Mutating an antibody Fv against Arabidopsis TCHQD

The antibody Fv covers a mostly helical surface near the C-terminus of glutathione S-transferase TCHQD from Arabidopsis thaliana, where arginines and lysines lie alongside glutamates and a small nonpolar patch. All structures and outcomes here are predictions, and none rests on a measurement.

Target sequence: MQLYHHPYSIDSQRVRLALEEKGIDYTSYHVNPITGKHMDPSFFRMNPNAKLPVFRNGSHIILDTIEIIEYLERIAEVSSGIEDATFNREVVEWMRKIREWESKLFTLAHIPDNRRLYVSKFLRMVVIARMAESPDLASAYHRKLREAYDTEDKLKDPGALRRSKDHLLRLLDEVETKLEGTTYLAGNEFSMADVMLIPVLARLSLLDLEEEYISSRKNLAEYWALVRRRPSYKKVIGRYFNGWRKYATLVKTWMFVRVRSLLRKY

Starting Fv: VH: EVQLVESGGGVVQPGRSLRLSCSASGFTFSSYWMSWVRQAPGKGLEWVAYISSSGSYTYYPDSVKGRFTISRDNSKNTLFLQMDSLRPEDTGVYFCARDEGSYYDAFDIWGQGTPVTVSS VL: DIQMTQSPSSLSASVGDRVTITCRASQDIDNYLTWYQQTPGKAPKLLIYDASYLQSGVPSRFSGSGSGTDYTFTISSLQPEDIATYYCQQYWDYPLTFGQGTKLQIT

Modelled complex:
Amino acid sequence: MQLYHHPYSIDSQRVRLALEEKGIDYTSYHVNPITGKHMDPSFFRMNPNAKLPVFRNGSHIILDTIEIIEYLERIAEVSSGIEDATFNREVVEWMRKIREWESKLFTLAHIPDNRRLYVSKFLRMVVIARMAESPDLASAYHRKLREAYDTEDKLKDPGALRRSKDHLLRLLDEVETKLEGTTYLAGNEFSMADVMLIPVLARLSLLDLEEEYISSRKNLAEYWALVRRRPSYKKVIGRYFNGWRKYATLVKTWMFVRVRSLLRKY
Amino acid sequence: EVQLVESGGGVVQPGRSLRLSCSASGFTFSSYWMSWVRQAPGKGLEWVAYISSSGSYTYYPDSVKGRFTISRDNSKNTLFLQMDSLRPEDTGVYFCARDEGSYYDAFDIWGQGTPVTVSS
Amino acid sequence: DIQMTQSPSSLSASVGDRVTITCRASQDIDNYLTWYQQTPGKAPKLLIYDASYLQSGVPSRFSGSGSGTDYTFTISSLQPEDIATYYCQQYWDYPLTFGQGTKLQIT
């Protein structure tokens, strides 16, 4: 089983947490979307939406996070012969509710405009170069260009940003209330609902927003401390969010983008 | 000064109960996760339980699960360990320990310990 | 459960000597490891966390290194006050587990 992902992608983290919690072995391939590597023609043919993660088991390729998790549930059940009672209707409802929050717009709104615009320009130039190199994929690359401009327009719309924030606040309030009665989101046992939520909380931590969104909610704050003690969290997220790995990744990515822009080699 | 002081240890017969207390001072007790760690005579350290800052989450190794109960009273800055159905192998010095934080299960502050002897 | 094995069980050295203690985990613990010092009759004292980071107030002669399953604790120049038993502890997964200890004596 192979996973193409990036350590800082929310959906990549969700799938990796599921794999680790289920004890499923996989081969990890890092693809940095800020460098434009996910737009390389060979990868793009496998993944025309240019989104991470990409899960592969033999000739079977799955791109949707919830579908990947549902597939992993079936694999774990077949190999163990034991149905996982913690994957039930309430868990699936939480998974869909948590996925509905659009983290991309929220994340980009917390990045300085000059850095964001520089990277955005770089990525558009990469897509244009790939269109010229692979005419058979030109329609799909053009769609990616249109998505990039649409995102920039949404970032100029205060109403869109406010709605994203309001949605997150409502979700976290609902989570806070649920955690009053249970250890984990969908009961007293860890489930795939927690797997979907943890990367949202990790993103808030990465953006230095814990105090505003997490610490202000007593049950959520203690839940956040509890889930960070799990080996799956430590391996998938904690390793990359603490200390030198975070800084090194930032510096390496910026140097790559700046050098390629200066050399005009997209 | 940051300080933890255990009390309540003693000599008890097998099958009896004992309640340990740990009094905290010099820090905001309600902000820290706490643990109990024990040491048998002439032996190494064994982790016994943790409790979250609010007291909502507890965890025990199999060796004491079902017999020991960790609790806390944040209004009195006090940690407790209720030890039921005591066995001779529970004999040792019991330390309370402060957990550095949510990223580290590293015990940065320890009490001096209270001795517990379980013998007939 | 993750078993922690320390080596040696005891060791004697002279003041000024370089002392090395090893700790092996039964599985990869990704630097989730602490080192404690326990002087006789006293509580353990945190020296090193996350395998290599020195706790505030701990002398710089103490250090830690390693990765995966194999970790090393070093005293660069042994001092008389370093007579103690040293313990490693993993915090990768519960239950938290300690090594059996290494008694350090001065000749």

Numbering is sequential along each chain. Residues marked heavy or light belong to the antibody, and all others to the target.

1. Q: Heavy Gly101 in CDR-H3 grazes Arg229, while light Trp92 in CDR-L3 rests on Pro231, Lys234 and Lys235. Is heavy p.Gly101Ser / light p.Trp92Tyr bad news for binding? A: No, the prediction is neutral, and the start remains the running best. Serine still grazes Arg229, and tyrosine gives up only Lys235, suggesting that contact matters little.

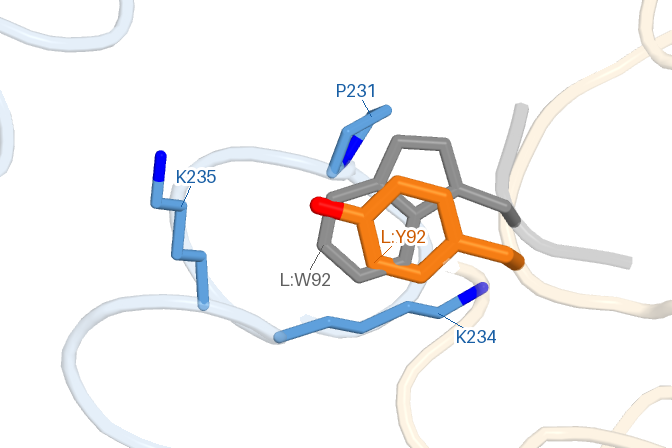
Light p.Trp92Tyr beside Pro231, Lys234 and Lys235, with the old side chain gray, the new one orange and target residues blue. The close-ups each come from a single predicted structure, whose polar contacts are dashed; the text follows the consensus of the predictions, so the two can differ.

2. Q: In CDR-H2, heavy Ser54 hydrogen-bonds to Glu222, and heavy Tyr57 lies against Thr183, Glu222 and Leu226. Does heavy p.Ser54Arg / heavy p.Tyr57Leu strengthen binding? A: No, predicted binding is far weaker, and both are dropped. The complex cannot be placed reliably, so its contacts are unknown. Crowding a small polar site, losing the aromatic ring, or both may be responsible.

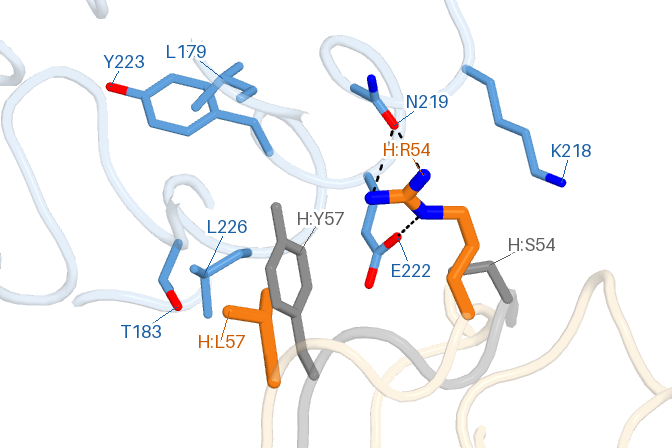
Heavy p.Ser54Arg / heavy p.Tyr57Leu near Thr183, Glu222 and Leu226.

3. Q: Light Tyr53 in CDR-L2 has no stable contact, and light Trp92 covers Pro231, Lys234 and Lys235. Say we introduce light p.Tyr53Trp / light p.Trp92Tyr: gain, loss or no real change? A: No real change is predicted, so neither stays. Light Trp53 finds no partner, and light Tyr92 again sheds only the apparently dispensable Lys235 contact.

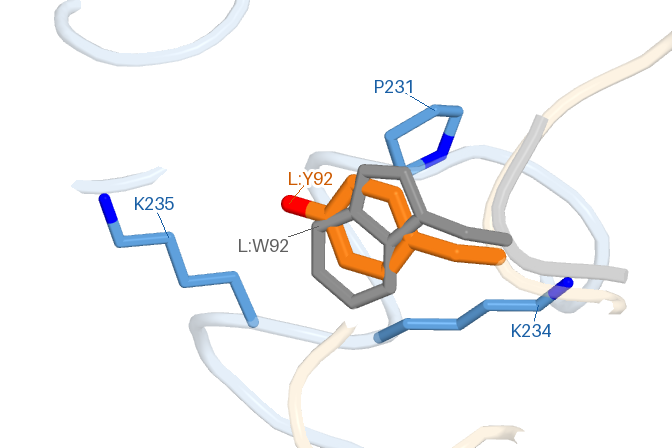
Light p.Trp92Tyr with Pro231, Lys234 and Lys235.

4. Q: Heavy Ser102 in CDR-H3 hydrogen-bonds to Arg228, and light Trp92 sits as before. Is binding enhanced by heavy p.Ser102Thr / light p.Trp92Tyr? A: Yes, slightly, in the model, making this the running best. Threonine only brushes Arg228, while tyrosine holds Pro231 and Lys234. These contacts do not explain the gain.

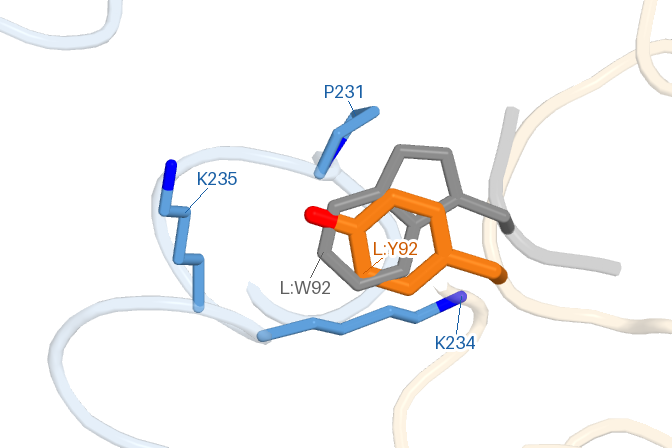
Light p.Trp92Tyr next to Pro231, Lys234 and Lys235.

5. Q: Heavy Thr102 brushes Arg228, while heavy Ser35 (CDR-H1) and light Thr34 (CDR-L1) lack stable target contacts. Does heavy p.Ser35Asn / heavy p.Thr102Ser / light p.Thr34Asn make a better binder? A: Yes, a slightly better one by prediction, and all three carry forward. The restored serine makes a backbone hydrogen bond with Arg228, and heavy Tyr103 now leans on Arg228 and bonds to Ser205 and Glu210. Neither asparagine engages the target, so any help from them is probably indirect.

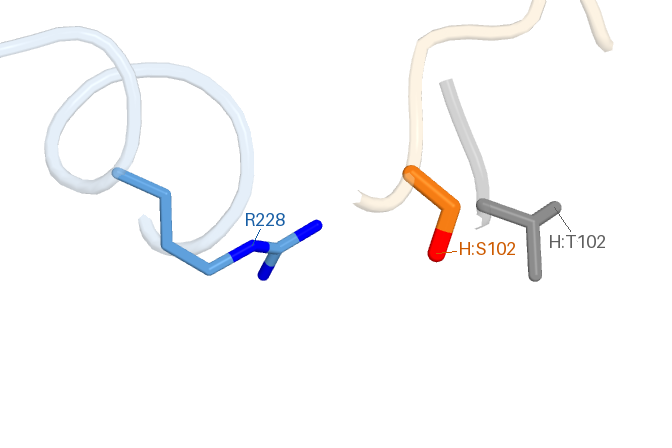
Heavy p.Thr102Ser beside Arg228.

6. Q: Neither heavy Pro61 (framework) nor heavy Tyr104 (CDR-H3) consistently touches the target. Could you tell me whether heavy p.Pro61Ala / heavy p.Tyr104Phe improves affinity? A: No, predicted affinity is steady, and the running best stands. Phenylalanine skims Asn242 and CDR-L1 gains contacts with Arg239, but light Tyr92 loses its packing against Lys234. These shifts may cancel.

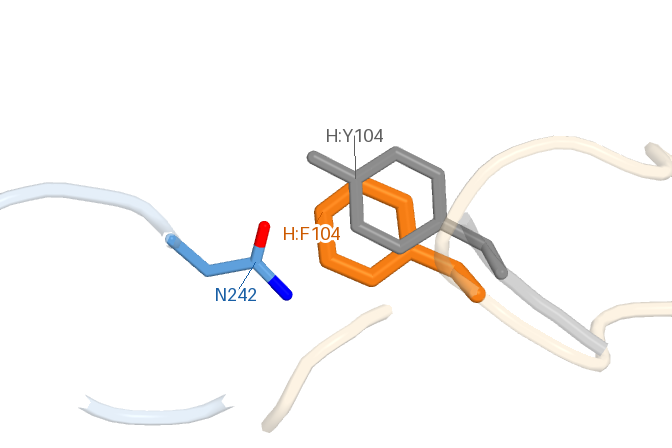
Heavy p.Tyr104Phe beside Asn242.

7. Q: Heavy Asn35 and light Asn34 have no regular target partner. Is heavy p.Asn35His / light p.Asn34Thr bad news? A: Yes, modelled binding suffers slightly, so the asparagines stay. Histidine just reaches Arg229 and heavy Tyr104 settles on Arg228 and Arg229, but heavy Ser102 and heavy Tyr103 lose the hydrogen bonds gained in design 5. One or both asparagines may therefore help position CDR-H3.

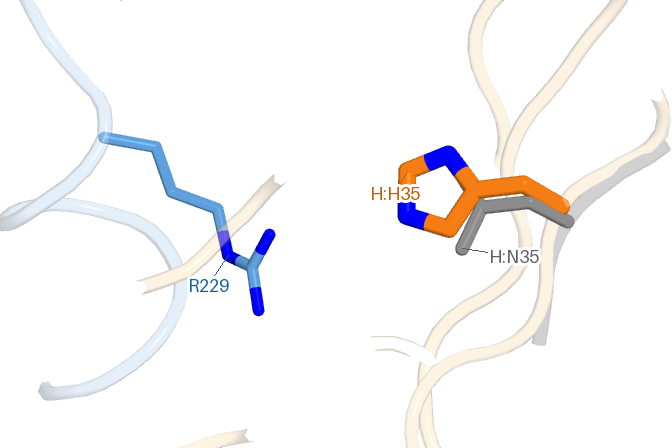
Heavy p.Asn35His beside Arg229.

8. Q: Heavy Ser56 (CDR-H2) grazes Glu222, while heavy Ser31 (CDR-H1) and heavy Pro61 make no lasting contact. Does heavy p.Ser31Asp / heavy p.Ser56Thr / heavy p.Pro61Ala strengthen binding? A: No, computed binding stays about the same, and none is kept. Backbone-mediated hydrogen bonds appear between heavy Tyr57 and Thr183 and between heavy Gly101 and Arg228. The mutated residues themselves remain peripheral, perhaps explaining the flat result.

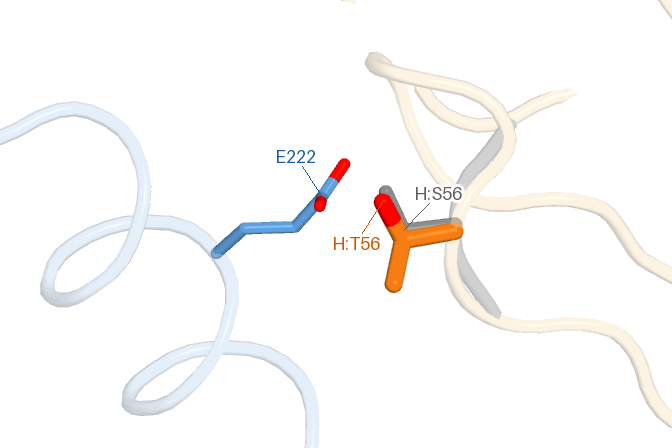
Heavy p.Ser56Thr beside Glu222.

9. Q: Heavy Gly101 skims Ala225, Arg228 and Arg229, while heavy Tyr103 engages Ser205, Glu210 and Arg228. Suppose we make heavy p.Gly101Tyr / heavy p.Tyr103Val: gain, loss or no real change? A: No real change in the prediction, so both are left behind. Valine disengages, but heavy Tyr101 lies on Ala225 and bonds to the Ala221 backbone, and heavy Tyr104 takes up Arg228. The new tyrosine contacts plausibly offset those lost.

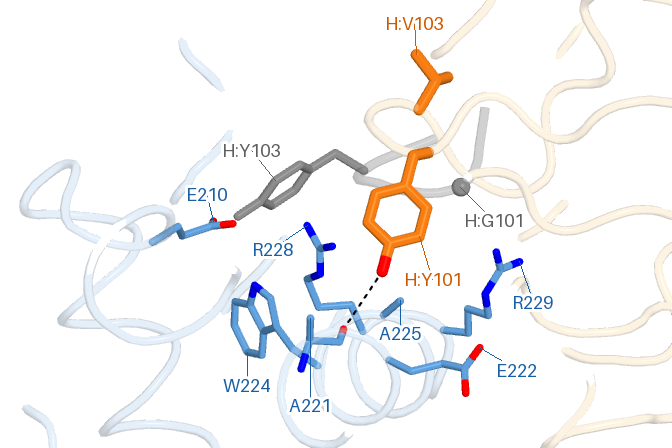
Heavy p.Gly101Tyr / heavy p.Tyr103Val among Glu210, Ala221, Ala225 and Arg228.

10. Q: In CDR-H3, heavy Asp99 forms a salt bridge with Arg229, and heavy Ile109, like heavy Pro61, lacks a stable contact. Heavy Ser56 grazes Glu222. Is binding enhanced by heavy p.Ser56Thr / heavy p.Pro61Ala / heavy p.Asp99Glu / heavy p.Ile109Val? A: Yes, predicted binding is enhanced, giving a new running best. Glutamate keeps the bridge, heavy Tyr57 bonds to the Thr183 backbone, and heavy Asp105 stops packing against Arg229. The first two mutations appear in neutral design 8, which hints at glutamate's longer reach or the valine, though neither is isolated.

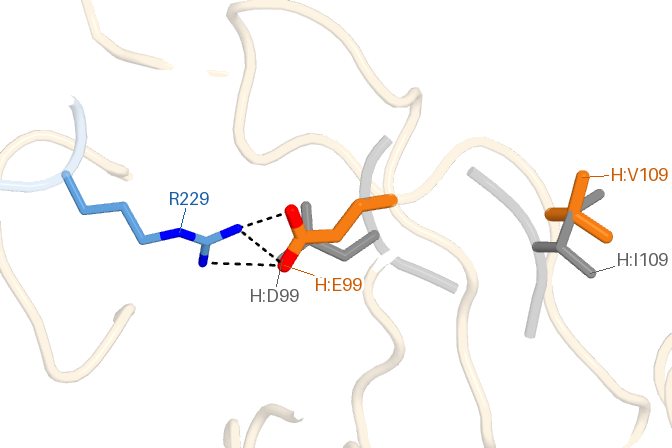
Heavy p.Asp99Glu / heavy p.Ile109Val with Arg229.

11. Q: Heavy Glu99 pairs with Arg229. Light Tyr32 in CDR-L1 lies on Lys234 and bonds to the backbones of Lys234 and Arg239. Does heavy p.Glu99Gln / light p.Tyr32Glu make a better binder? A: No, a far worse one is predicted, and it is discarded. Glutamine hardly meets Arg229, light Glu32 trades the backbone bonds for a salt bridge with Lys234, and CDR-H2 loses bonds to Glu222. The missing charge, the missing ring or both could be to blame.

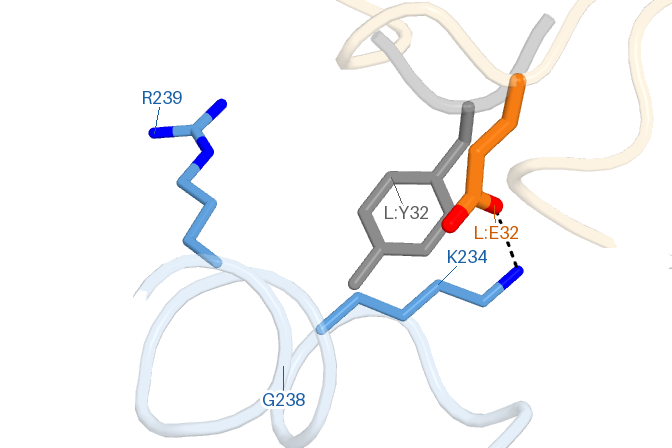
Light p.Tyr32Glu near Lys234, Gly238 and Arg239.

12. Q: Heavy Gly101 now has no persistent contact. Would you kindly say whether heavy p.Gly101Asp improves affinity? A: Yes, predicted affinity improves, and this becomes the running best. Aspartate has no direct partner either, though heavy Tyr104 gains packing against Trp244. The acid may complement this basic surface from a distance, or restrain a loop that glycine leaves flexible.

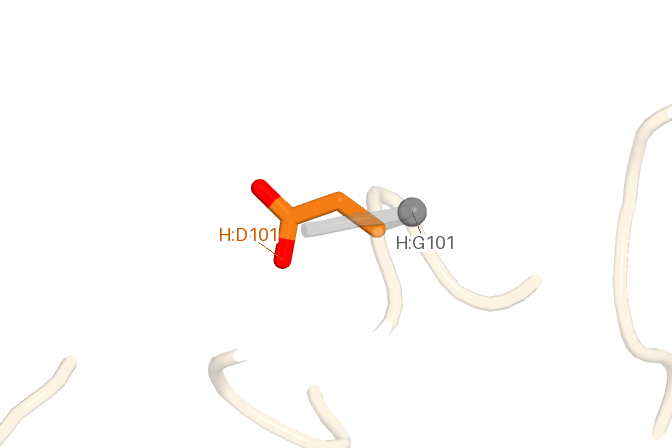
Heavy p.Gly101Asp, with no target residue near enough to show.

13. Q: Heavy Glu100, heavy Asp101 and heavy Val109, all in CDR-H3, lack firm target contacts. Is heavy p.Glu100Pro / heavy p.Asp101Gly / heavy p.Val109Ile bad news? A: Yes, computed binding suffers, and the running best holds. The replacements are equally unengaged, but heavy Tyr103 loses Asn242 and Gly243. Undoing design 12 probably contributes, and proline removes another acid and may reshape the loop.

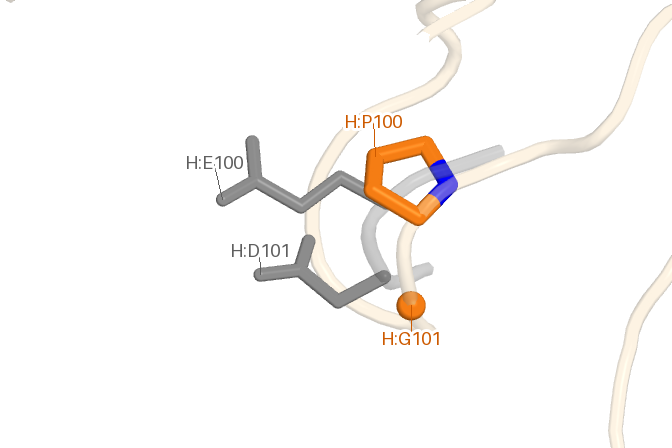
Heavy p.Glu100Pro / heavy p.Asp101Gly, with no target residue within drawing range.

14. Q: Heavy Ser102 touches Ala225 and bonds to Arg228, while heavy Asp101 and heavy Val109 have no steady partner. Does heavy p.Asp101Ser / heavy p.Ser102Gly / heavy p.Val109Ile strengthen binding? A: No, modelled binding weakens, so none is kept. Glycine retains only the backbone bond with Arg228. Heavy Tyr103 gains packing against Trp224 but again leaves Asn242 and Gly243. As in design 13, altered loop charge or shape is a plausible cause.

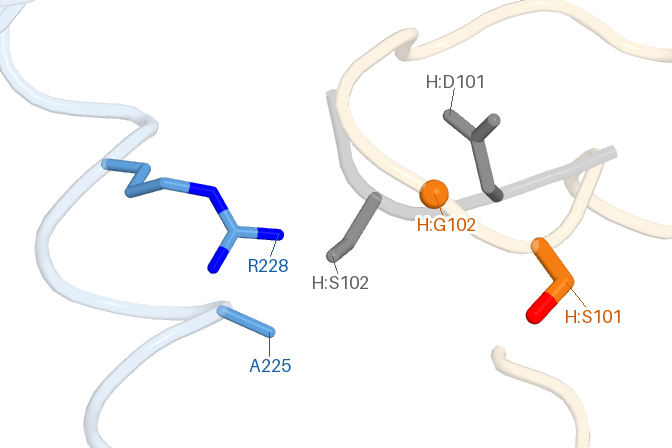
Heavy p.Asp101Ser / heavy p.Ser102Gly near Ala225 and Arg228.

15. Q: In CDR-L1, light Asp30 pairs with Arg239 and Arg245, light Asn31 bonds to Arg245, and light Tyr32 lies against Lys234 and Arg245 while bonding to the target backbone. Say we introduce light p.Asp30Glu / light p.Asn31Thr / light p.Tyr32Asp: gain, loss or no real change? A: A large predicted loss, and all are dropped. Light Glu30 keeps the Arg239 bridge, but all three positions lose Arg245, and light Asp32 merely brushes Lys234. Together with design 11, this suggests an acid cannot replace that tyrosine, although other mutations accompany it both times.

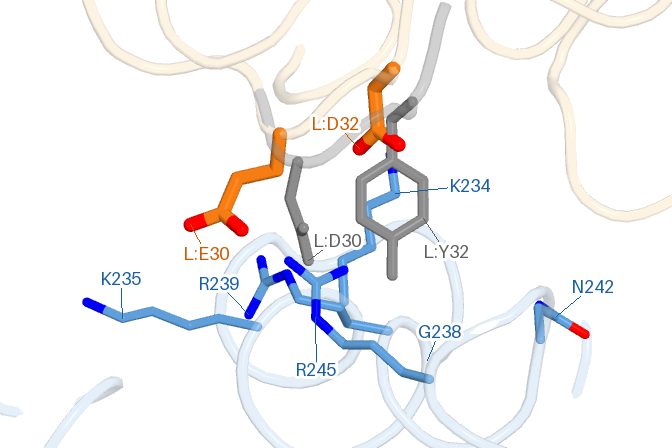
Light p.Asp30Glu / light p.Tyr32Asp near Lys234, Gly238, Arg239 and Arg245.

Design 12 is the overall best, with a confidently modelled interface and far better predicted binding than the start. It carries heavy p.Ser35Asn / p.Ser56Thr / p.Pro61Ala / p.Asp99Glu / p.Gly101Asp / p.Ile109Val and light p.Thr34Asn / p.Trp92Tyr.

Final Fv: VH: EVQLVESGGGVVQPGRSLRLSCSASGFTFSSYWMNWVRQAPGKGLEWVAYISSSGTYTYYADSVKGRFTISRDNSKNTLFLQMDSLRPEDTGVYFCAREEDSYYDAFDVWGQGTPVTVSS VL: DIQMTQSPSSLSASVGDRVTITCRASQDIDNYLNWYQQTPGKAPKLLIYDASYLQSGVPSRFSGSGSGTDYTFTISSLQPEDIATYYCQQYYDYPLTFGQGTKLQIT

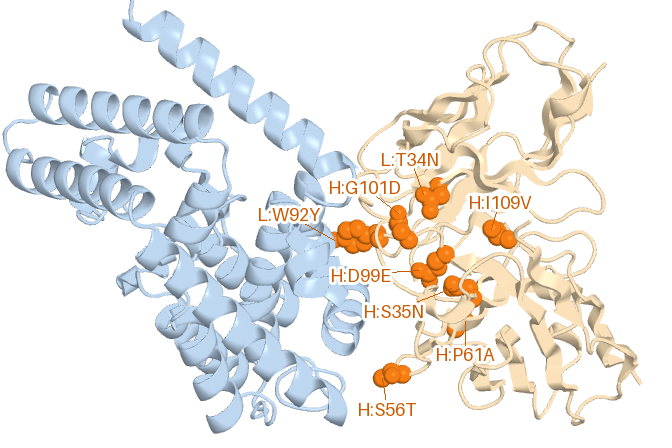
The final complex, with the target pale blue, the binder pale orange and side chains that differ from the start as orange spheres.

The predictions favor acids facing the target's basic residues: heavy Glu99 and heavy Asp105 at Arg229, light Asp30 at Arg239 and Arg245, and light Asp50 at Arg245. Heavy Asp101, from the only mutation tested alone, helps without steady contact. Glu222 is met by small hydrogen-bond donors, the serines at heavy 52 to 54.

Aromatic rings supply most of the packing: heavy Trp33 and heavy Tyr57 around Leu226, heavy Tyr103 at Arg228 and Asn242, heavy Tyr104 at Trp244, and light Tyr32 at Lys234. Light 92 accepts tyrosine or tryptophan.

The predictions disfavor combinations that put an acid at light 32, strip acids from CDR-H3, or replace the serine and tyrosine beside Glu222 with arginine and leucine. Negative charge appears to help when the existing rings and hydrogen bonds stay in place.